Reviewing an antibody Fv against a Burkholderiales N-acetyltransferase

The target is an N-acetyltransferase from Burkholderiales, and the chain shown may be only one domain of it.

Target sequence: MNEHKAQDRIVHEASPTHGVFFIEREGTRVAELTYQRGPKFATIDHTWVDDAMRGTGAGRRLVDAAVAWARTEQVKLRPVCSFARAVLQRVPEYSDVL

Starting binder, an antibody Fv with VH and VL chains, each numbered sequentially from its first residue: VH: QVQLVQSGAEVKKPGSSVKVSCKASGGSIIDLPISWVRQAPGQGLEWMGWILLLNEGTNYAQKFQGRVIITADESSNTAYMELNSLKSEDTAVYYCAKYLYDDDTPKRFGGFTGLDIWGQGTMVTVSS VL: DIVLTQTPLSLPVSLGDQASISCRSSQSLKRSYFPSSLHWYLQKPGQSPKLLIYKVSKRFSGVPDRFSGSGSGTDFTLKISRVEAEDLGVYFCSQLDPSFPTTFGAGTKLELK

Backbone model:
């Protein structure tokens, strides 16, 4: 009862200075994206996807969640993490958060 | 290669302030998180705080909160640490240092890790 | 805060000896969502610290292979297989974790007998 296509829900835990977007399966963290936050910008500094999540698009979905958050918070994203940078550079619709 | 060059030694009286500079070369400080670490004579290393200009964010050790101000200026490629209300126990060598970013793979791990480049240190002596 | 306890505080050696330095953390550094955050530095007299080992066991560029790091959780070790004169100085462990202030161990002085 712990898996179907919509079950990989992304959870966001945030503070004023940093945050994490993550996916859990059966209480075990299986993917995550972290950021450090300043007043106008957030730096994405870490993205991790467990081997069990390969081929699911989890990494891209975490970046998508960070973009949605950035739009709501009116902050810009500045990725240090190369995975997040590649996604943000390749998706033209994300230029508004760069 | 990135180098960090700090301002010269200072002698200060109790109650005054000091502002130490840390000029980067061989890379831009906009994406170099800069930490400030001090070392009192004969003592260990003590982290004071850091700045990441890329997100305009700072973070201070609780011991120094309210007394330390860490800033950076992109145009001069220089970070600064200002310590106010100086006391004799603030006598120390003050270092700036940058973090190594280890991007093992795009999909697995990334993150700031150890402090790979250090400035030469700035001796600050607080005495009456 | 995470407290790092180094032992021994002083380690007298002869050149060519094997040396082992311990760093124990007050809380586990094993985290499911962050890289291991334990690093090692060498500070030679009159110099700034230099990074030796990061992420527990990765040698920094230019660090000889006689240096190795290991450990997990709360217990970490730096080993030098054959001490050379340029290895003398004070060794610090440190941790970097976004949720905690960066902290350093008190140092271990590697010195000649």
């Amino acid at each position: 009862m712990n898996e179907h296509k919509a079950q990989d829900r992304i959870v966001h835990e945030a503070s004023p200075t940093h945050g994490v977007f993550f996916i859990e399966r059966e209480g075990t963290r299986v993917a995550e994206l972290t950021y450090q936050r300043g007043p106008k910008f957030a730096t994405i500094d870490h993205t991790w996807v467990d081997d069990a999540m390969r081929g699911t698009g989890a990494g891209r979905r975490l970046v998508d969640a960070a973009v949605a958050w950035a739009r709501t918070e009116q902050v810009k994203l500045r990725p240090v993490c190369s995975f997040a940078r590649a996604v943000l550079q390749r998706v033209p619709e994300y230029s508004d958060v760069l | 290669q990135v180098q960090l060059v700090q301002s010269g030694a200072e002698v200060k009286k109790p109650g005054s302030s000091v502002k130490v500079s840390c000029k980067a070369s061989g890379g831009s400080i906009i994406d170099l998180p800069i930490s400030w670490v001090r070392q009192a004579p004969g003592q260990g290393l003590e982290w004071m705080g850091w700045i990441l200009l890329l997100n305009e964010g700072t973070n201070y050790a609780q011991k120094f909160q309210g007394r330390v101000i860490i800033t950076a200026d992109e145009s001069s490629n220089t970070a600064y640490m200002e310590l106010n209300s100086l006391k004799s126990e603030d006598t120390a060598v003050y270092y700036c240092a940058k973090y190594l970013y280890d991007d093992d793979t795009p999909k697995r791990f990334g993150g700031f890790t150890g402090l790979d480049i250090w400035g030469q240190g700035t001796m600050v002596t607080v005495s009456s | 805060d995470i407290v790092l306890t180094q032992t021994p505080l002083s380690l007298p050696v002869s050149l060519g000896d094997q040396a082992s330095i311990s760093c124990r953390s007050s809380q586990s550094l094993k985290r499911s969502y962050f890289p291991s955050s334990l690093h090692w530095y060498l500070q030679k007299p009159g110099q700034s610290p230099k990074l030796l080992i990061y992420k527990v066991s990765k040698r920094f560029s230019g660090v000889p292979d006689r240096f190795s790091g290991s450990g997990s959780g709360t217990d970490f070790t730096l080993k030098i297989s054959r001490v050379e004169a340029e290895d003398l100085g004070v060794y610090f462990c440190s941790q970097l974790d976004p949720s905690f202030p960066t902290t350093f161990g008190a140092g271990t002085k590697l010195e000649l007998k």

All structures and effects here are computed: a structure prediction model's interface score, not a laboratory assay, decides whether a change counts as better or worse.

The first step combines four substitutions, VH L52R/G110D and VL Y33K/S99R. The predicted effect is strongly negative, and the parent sequence stays. In the parent, L52 in CDR-H2 lies against target T43, and the backbone of G110 in CDR-H3 hydrogen-bonds to target H46. VL Y33 and S99 make only slight contact, with target E32 and H18. The model finds no reliable placement for the variant. Four new charges at once may be hard to accommodate, but no single one can be blamed.

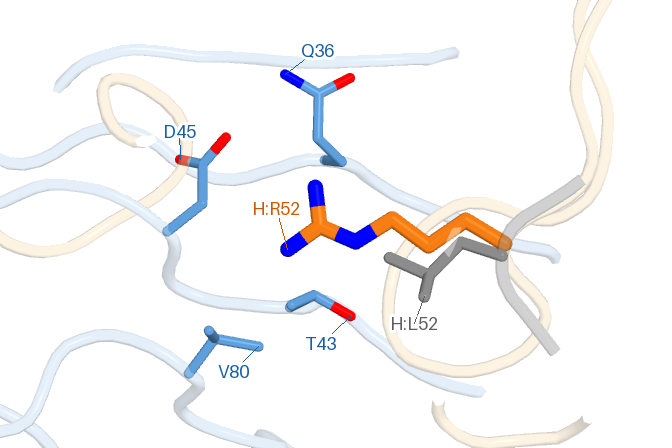
VH L52R near target Q36, T43, D45 and V80, with the old side chain in gray, the new one in orange and the target's residues in blue, the variant laid onto the parent pose. The close-ups each come from a single predicted structure, whose polar contacts are dashed; some don't hold up in repeat predictions, and the text doesn't count them.

The next step stays in CDR-H3 with VH Y101F/F109L/G111T/F112L. This variant is predicted to bind far worse, so the parent is kept. Y101 hydrogen-bonds through its side chain to the backbone of target D45 and C81 and also contacts V80. F109 rests on target W48, F112 on D45 and V80, and G111 only grazes D45. The new pose is unreliable. Phenylalanine at 101 has no hydroxyl to keep those hydrogen bonds, a likely contributor among four simultaneous changes.

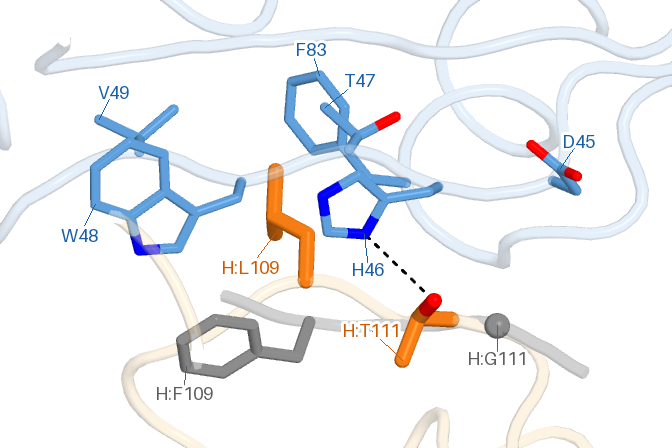
VH F109L and G111T beside target D45, H46, T47, W48, V49 and F83.

VH F109Q/G110H and VL P35Q/S99L come together in the following step. Predicted binding is essentially unchanged, and the parent sequence is retained. Q109 still contacts target W48. H110 keeps the backbone hydrogen bond to H46 and adds one to T47, while its side chain reaches C81, S82 and F83. In VL, Q35 gains W48 and L99 gains V20. Meanwhile Y101 shifts its hydrogen bonding towards S82 and loses its contacts with D45 and V80. The gains and losses may roughly cancel.

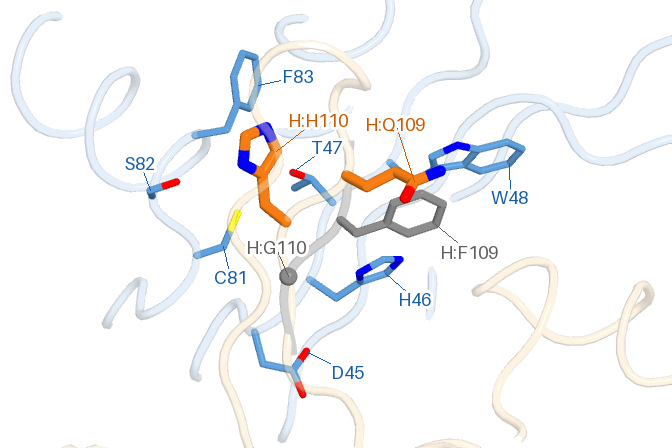
VH G110H and F109Q among target D45, H46, T47, W48, C81, S82 and F83.

In the N55T/R108K step, both in VH, the predicted effect is strongly negative; the parent stands. N55, in CDR-H2, hydrogen-bonds to target T43 and to the backbone of Q36, and lies against G38, F41 and T43. R108, in CDR-H3, makes only light contact around T47 to V49 and R54. Neither replacement settles into a dependable pose. Threonine is smaller than asparagine and may cover less of this surface, though the pair cannot be separated.

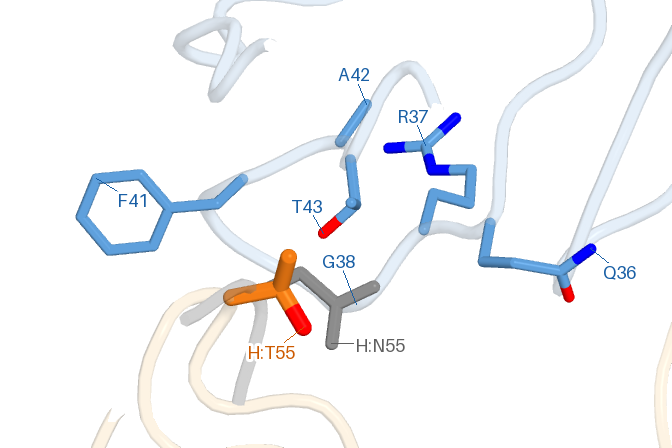
VH N55T facing target Q36, R37, G38, F41, A42 and T43.

A single substitution follows, VH F112D. It is predicted to bind far worse, and the parent is unchanged. Because nothing else differs, the loss belongs to this position. F112 sits in CDR-H3 against target D45 and V80. Aspartate gives up the aromatic surface that meets V80 and brings a negative charge towards the acidic D45, a plausible reason why no trustworthy pose emerges.

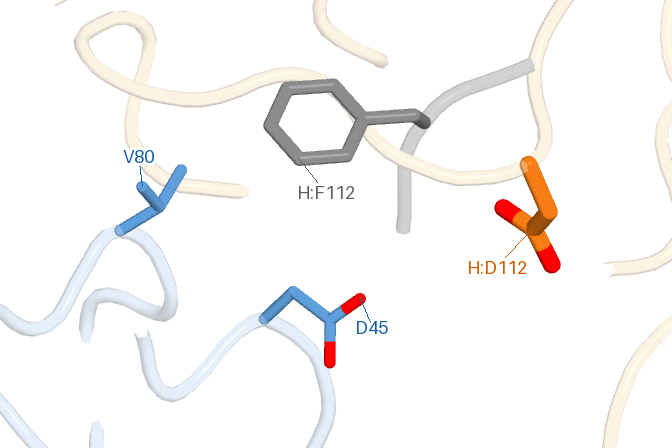
VH F112D near target D45 and V80, with the variant laid onto the parent pose.

Four VH substitutions, E56D/Y101K/G111N/F112Y, make up the next step. Predicted binding is greatly reduced, leaving the parent in place. E56, in CDR-H2, rests on target F41; Y101 and F112 hold the D45, V80 and C81 region, with G111 close to D45. The variant's placement is uncertain. Lysine at 101 trades an aromatic ring for a flexible charged chain, which may suit V80 and C81 poorly, but the other three changes could matter too.

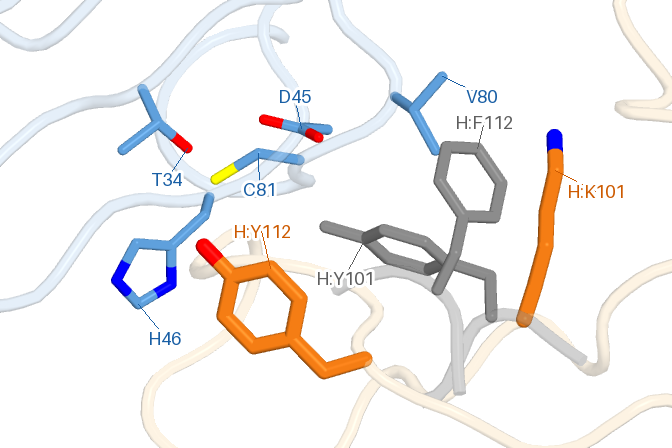
VH Y101K and F112Y by target T34, D45, H46, V80 and C81, with the variant laid onto the parent pose.

With VH L54F/N55A/R108S/G110E, the predicted effect is again strongly negative, and the parent sequence holds. L54 contacts target R78 with its side chain and hydrogen-bonds to it through its backbone. N55 covers G38, F41 and T43, R108 touches the T47 to V49 stretch lightly, and G110 bonds to H46 through its backbone. None of these contacts can be confirmed in the variant. Alanine at 55 is small and leaves little surface for the target, one possible cause among several.

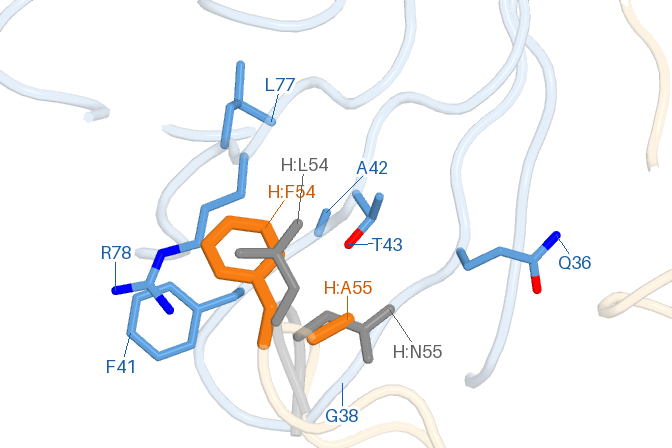
VH N55A and L54F near target Q36, G38, F41, A42, T43, L77 and R78, with the variant laid onto the parent pose.

VH L52V is tested alone. This variant is predicted to bind far worse, and the parent remains. L52 lies against target T43 from CDR-H2. Valine is also hydrophobic, only smaller, yet the model no longer finds a convincing pose. The lost contact alone does not obviously explain so large an effect.

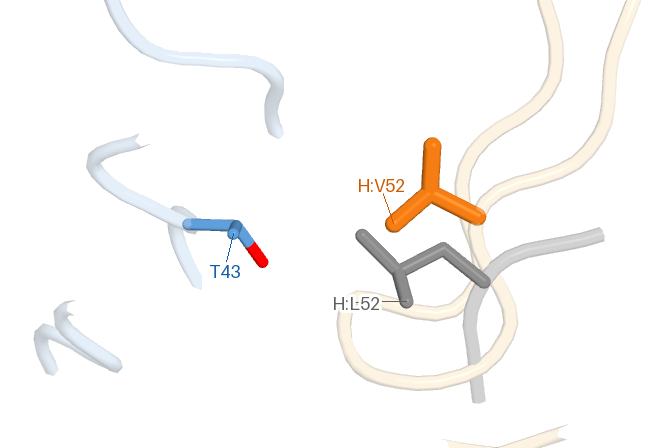
VH L52V beside target T43.

Another lone substitution, VL R31K in CDR-L1, is predicted to bind better. It is carried forward, so the parent now has K31. Neither arginine nor lysine makes a steady contact with the target. The positive charge is also preserved, so the contacts offer no explanation for the improvement.

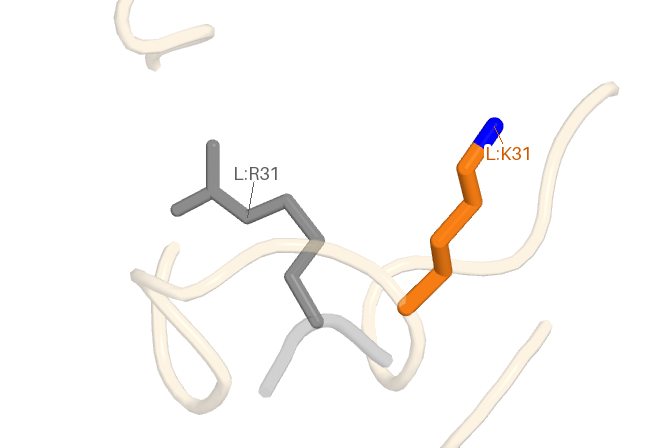
VL R31K, with no target residue close enough to be drawn and the old binder laid onto the new pose.

On that parent, VL F34R/F100L is predicted to bind worse, and K31 alone is kept. F34, in CDR-L1, contacts target H46, while F100, in CDR-L3, contacts Q36. R34 instead forms a salt bridge with target E32, and L100 has no lasting contact. The new charge pair apparently does not make up for the two lost aromatic contacts, although the step cannot say which loss weighs more.

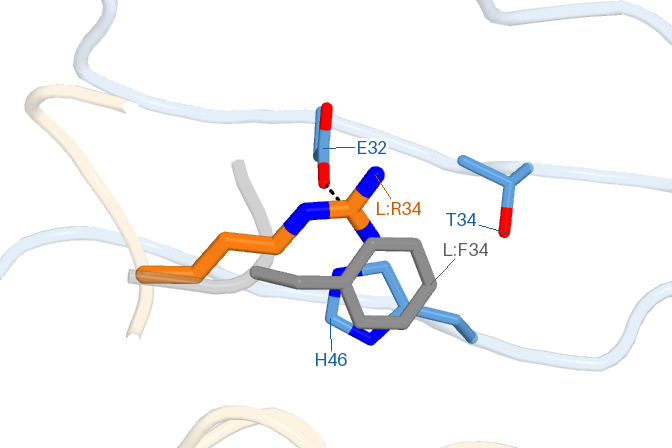
VL F34R around target E32, T34 and H46.

VH Y101N/D103G returns to CDR-H3. Predicted binding falls sharply, and the parent sequence persists. Y101 hydrogen-bonds to the backbone of target D45 and C81 and contacts V80; D103 hydrogen-bonds to S82. Asparagine is polar but lacks the ring, and glycine has no side chain to reach S82. Either change could help explain the absence of a reliable pose.

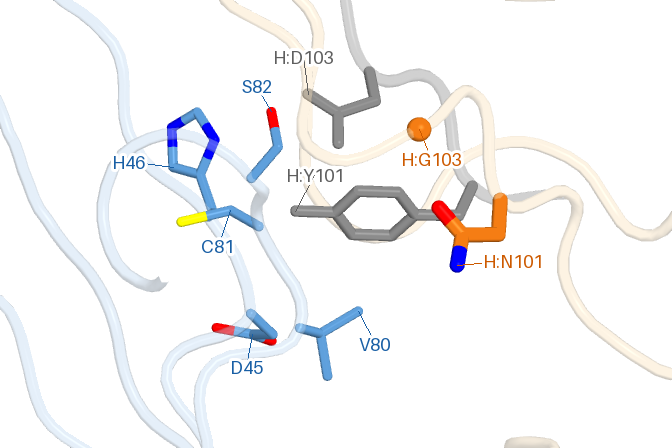
VH Y101N and D103G near target D45, H46, V80, C81 and S82, with the variant laid onto the parent pose.

For VH L52F/Y101A, the predicted effect is strongly negative and the parent does not change. L52 still lies against target T43, and Y101 still anchors to D45, C81 and V80. Alanine at 101 removes both the ring and the hydroxyl, a likely source of trouble, but L52F is a second possible cause. The predicted pose is not dependable.

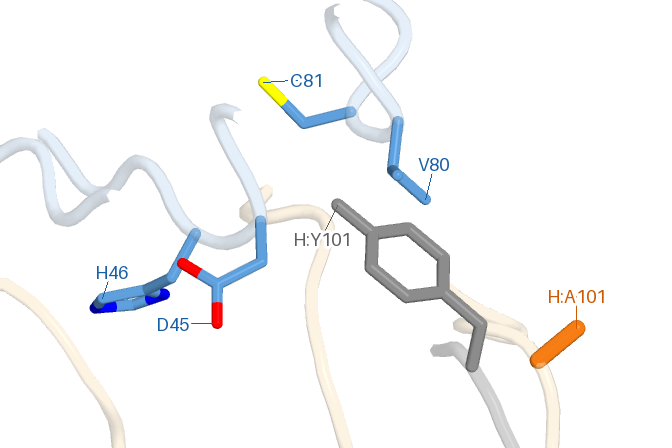
VH Y101A beside target D45, H46, V80 and C81, with the variant laid onto the parent pose.

VH E56D is then paired with VL S99R. The pair is predicted to bind far worse, so the parent is retained. In this parent, E56 only brushes target P39, while S99, in CDR-L3, rests on H18. Aspartate keeps the charge on a shorter chain; arginine puts a large, charged group where a small serine sat. That bulk may be the harder change to absorb, but the pose is too uncertain to tell.

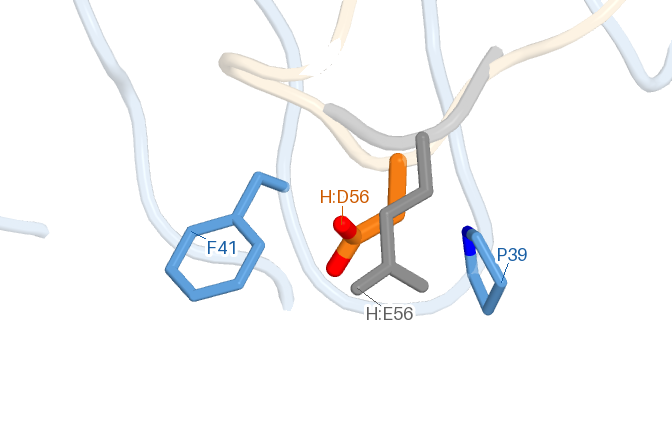
VH E56D by target P39 and F41.

VH N55I/P106D comes next. Predicted binding is greatly improved, and both substitutions join the parent sequence. N55 had hydrogen bonds to target T43 and the backbone of Q36. I55 gives them up but spreads across Q36, R37, F41, A42 and T43. D106, in CDR-H3, touches R54 only lightly, as P106 did. F112 gains V80, while L52 lets go of T43. The broader hydrophobic contact at 55 is a reasonable explanation, though P106D could share in the gain.

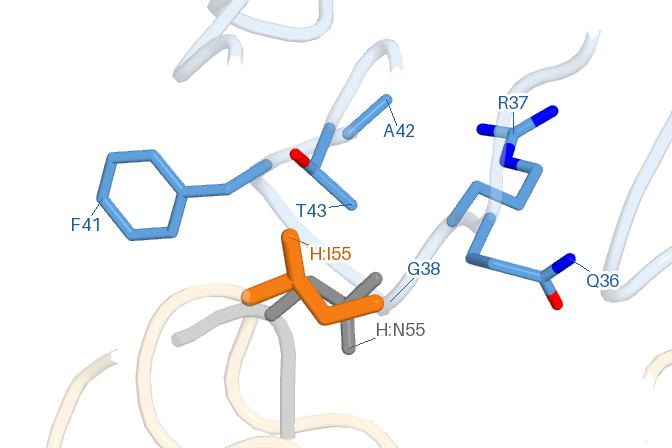
VH N55I across target Q36, R37, G38, F41, A42 and T43.

VH I55N/G110S puts asparagine back at 55. The predicted effect is strongly negative, and the parent keeps I55 and G110. N55 regains its hydrogen bond to the backbone of target Q36 but covers only F41 and T43. S110 preserves the backbone hydrogen bonds to H46 and T47 and adds contact with C81. Elsewhere, Y101 loses D45 and VL F100 loses Q36. The narrower contact at 55 fits the decline, but G110S remains a possible cause.

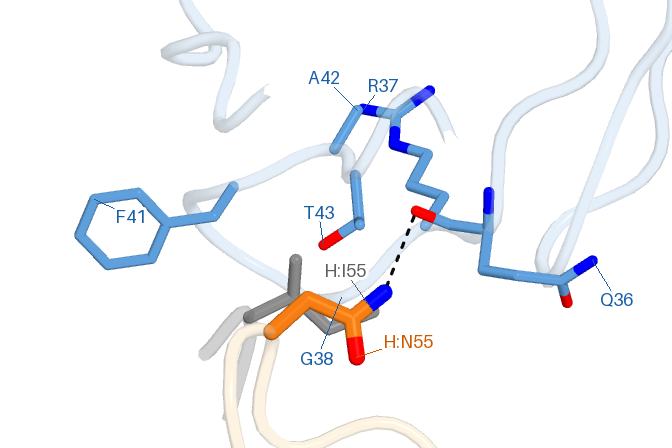
VH I55N facing target Q36, R37, G38, F41, A42 and T43.

The following step joins VH W50Y/L54Y with VL S32R/Y33N. It is predicted to bind far worse, and the parent carries on. Y50 still contacts target Q36 and adds a hydrogen bond; Y54 retains both of L54's contacts with R78. R32 gains a backbone hydrogen bond to R29, while N33 loses Y33's firm contact with E32 and H46. Y101 also loses D45, and R108 loses V49. These losses may outweigh the new polar contacts.

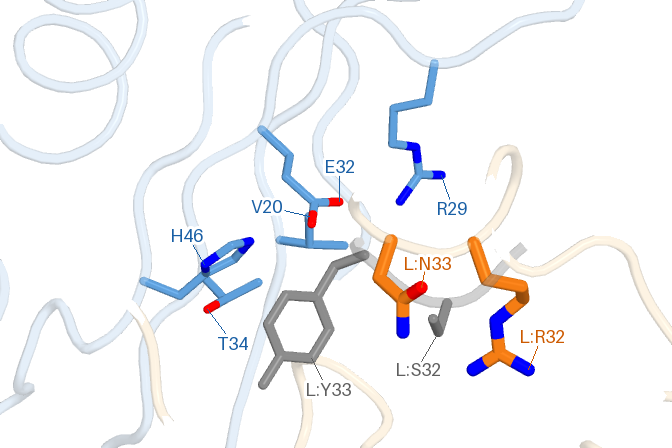
VL Y33N and S32R near target V20, R29, E32, T34 and H46.

VH E56Y/Y101M/G111N is combined with VL F34Q. Predicted binding is greatly reduced, and the parent stays. E56 contacts target F41, Y101 holds D45, V80 and C81, and G111 sits lightly by D45 and H46; F34 has no steady contact in this parent. Methionine is hydrophobic but cannot supply tyrosine's hydroxyl, which may matter at 101. With no confident placement and four changes, the cause stays open.

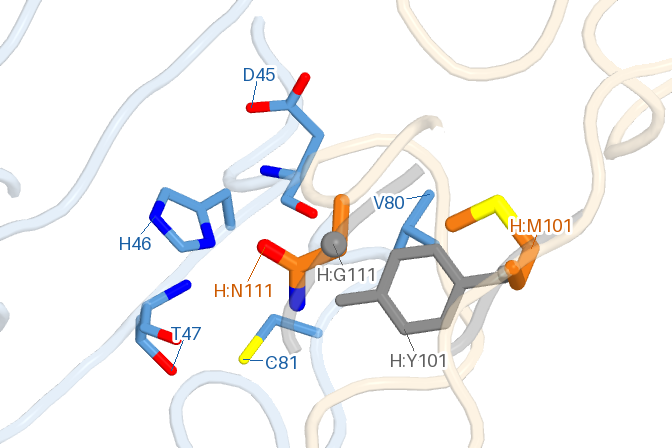
VH Y101M and G111N by target D45, H46, T47, V80 and C81, with the variant laid onto the parent pose.

VH P33L/F109Y/G111S and VL Y33R form the next step. This variant is predicted to bind better, and all four substitutions enter the parent sequence. L33, in CDR-H1, makes no steady contact, as before. Y109 keeps target W48 but loses H46, which S111 now meets with a hydrogen bond and direct contact. R33 touches E32, H46 and W48 only lightly. D103 and T105 gain contacts at S82 and F83, while R108 loses a backbone hydrogen bond to V49 and VL F100 loses Q36. The added polar contacts may explain the gain, but no single substitution can claim it.

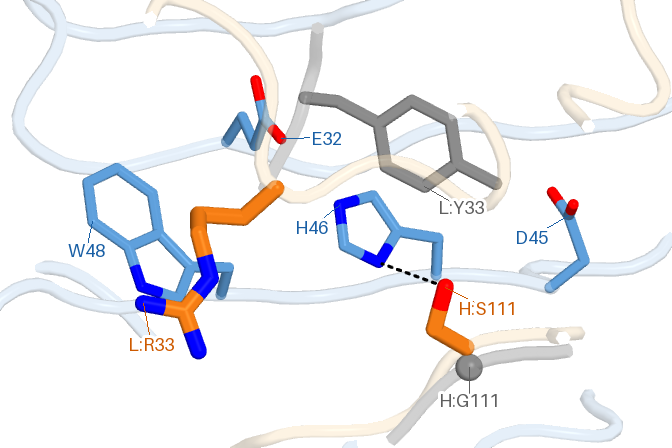
VL Y33R and VH G111S around target E32, D45, H46 and W48, with the old binder laid onto the new pose.

The overall best design is this last parent, predicted to bind far better than the starting Fv. It carries VH P33L/N55I/P106D/F109Y/G111S and VL R31K/Y33R.

Best design, VH and VL: VH: QVQLVQSGAEVKKPGSSVKVSCKASGGSIIDLLISWVRQAPGQGLEWMGWILLLIEGTNYAQKFQGRVIITADESSNTAYMELNSLKSEDTAVYYCAKYLYDDDTDKRYGSFTGLDIWGQGTMVTVSS VL: DIVLTQTPLSLPVSLGDQASISCRSSQSLKKSRFPSSLHWYLQKPGQSPKLLIYKVSKRFSGVPDRFSGSGSGTDFTLKISRVEAEDLGVYFCSQLDPSFPTTFGAGTKLELK

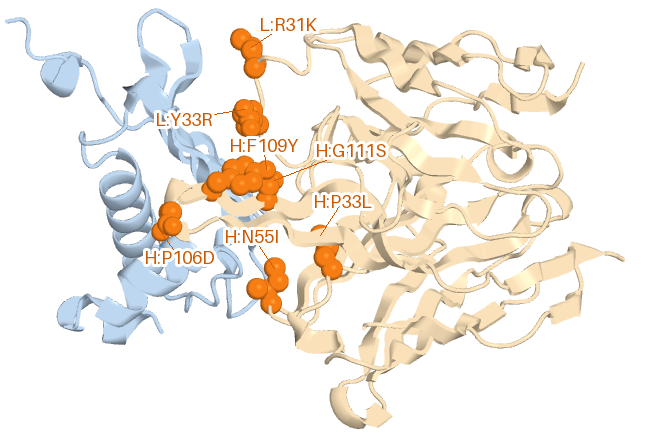
The whole complex, with the target in pale blue, the binder in pale orange and the side chains that differ from the start as orange spheres.

For this target, the predictions favor a VH-led interface. At VH 55, they favor a broad hydrophobic side chain: isoleucine covers target Q36 to T43, whereas threonine, alanine and a return to asparagine all appear in steps that fare far worse. Each came with a partner, so the lesson is strong but not isolated.

In CDR-H3, the safest choice is to keep Y101, whose ring and hydroxyl serve D45, V80 and C81. Phenylalanine, lysine, asparagine, alanine and methionine all sit in failing combinations. F112 should remain aromatic and uncharged: aspartate fails alone, while leucine and even tyrosine fail in company. D103 is worth keeping for its contacts with S82. At 109, a side chain that reaches W48 seems sufficient, with tyrosine in the best design and glutamine tolerated. Serine at 111 suits H46, while threonine and asparagine appear only in failing sets. Glycine at 110 is the cautious choice; its backbone bonds to H46 and T47, and acidic replacements occur only in failures.

L52 should also stay, since valine fails alone, although its contact with T43 does not explain why. In VL, K31 is favored without a visible reason, F34 is better left aromatic, and S99 is better left small than made arginine. Above all, avoid putting charge against the hydrophobic contacts or trading away Y101 for a single new polar bond.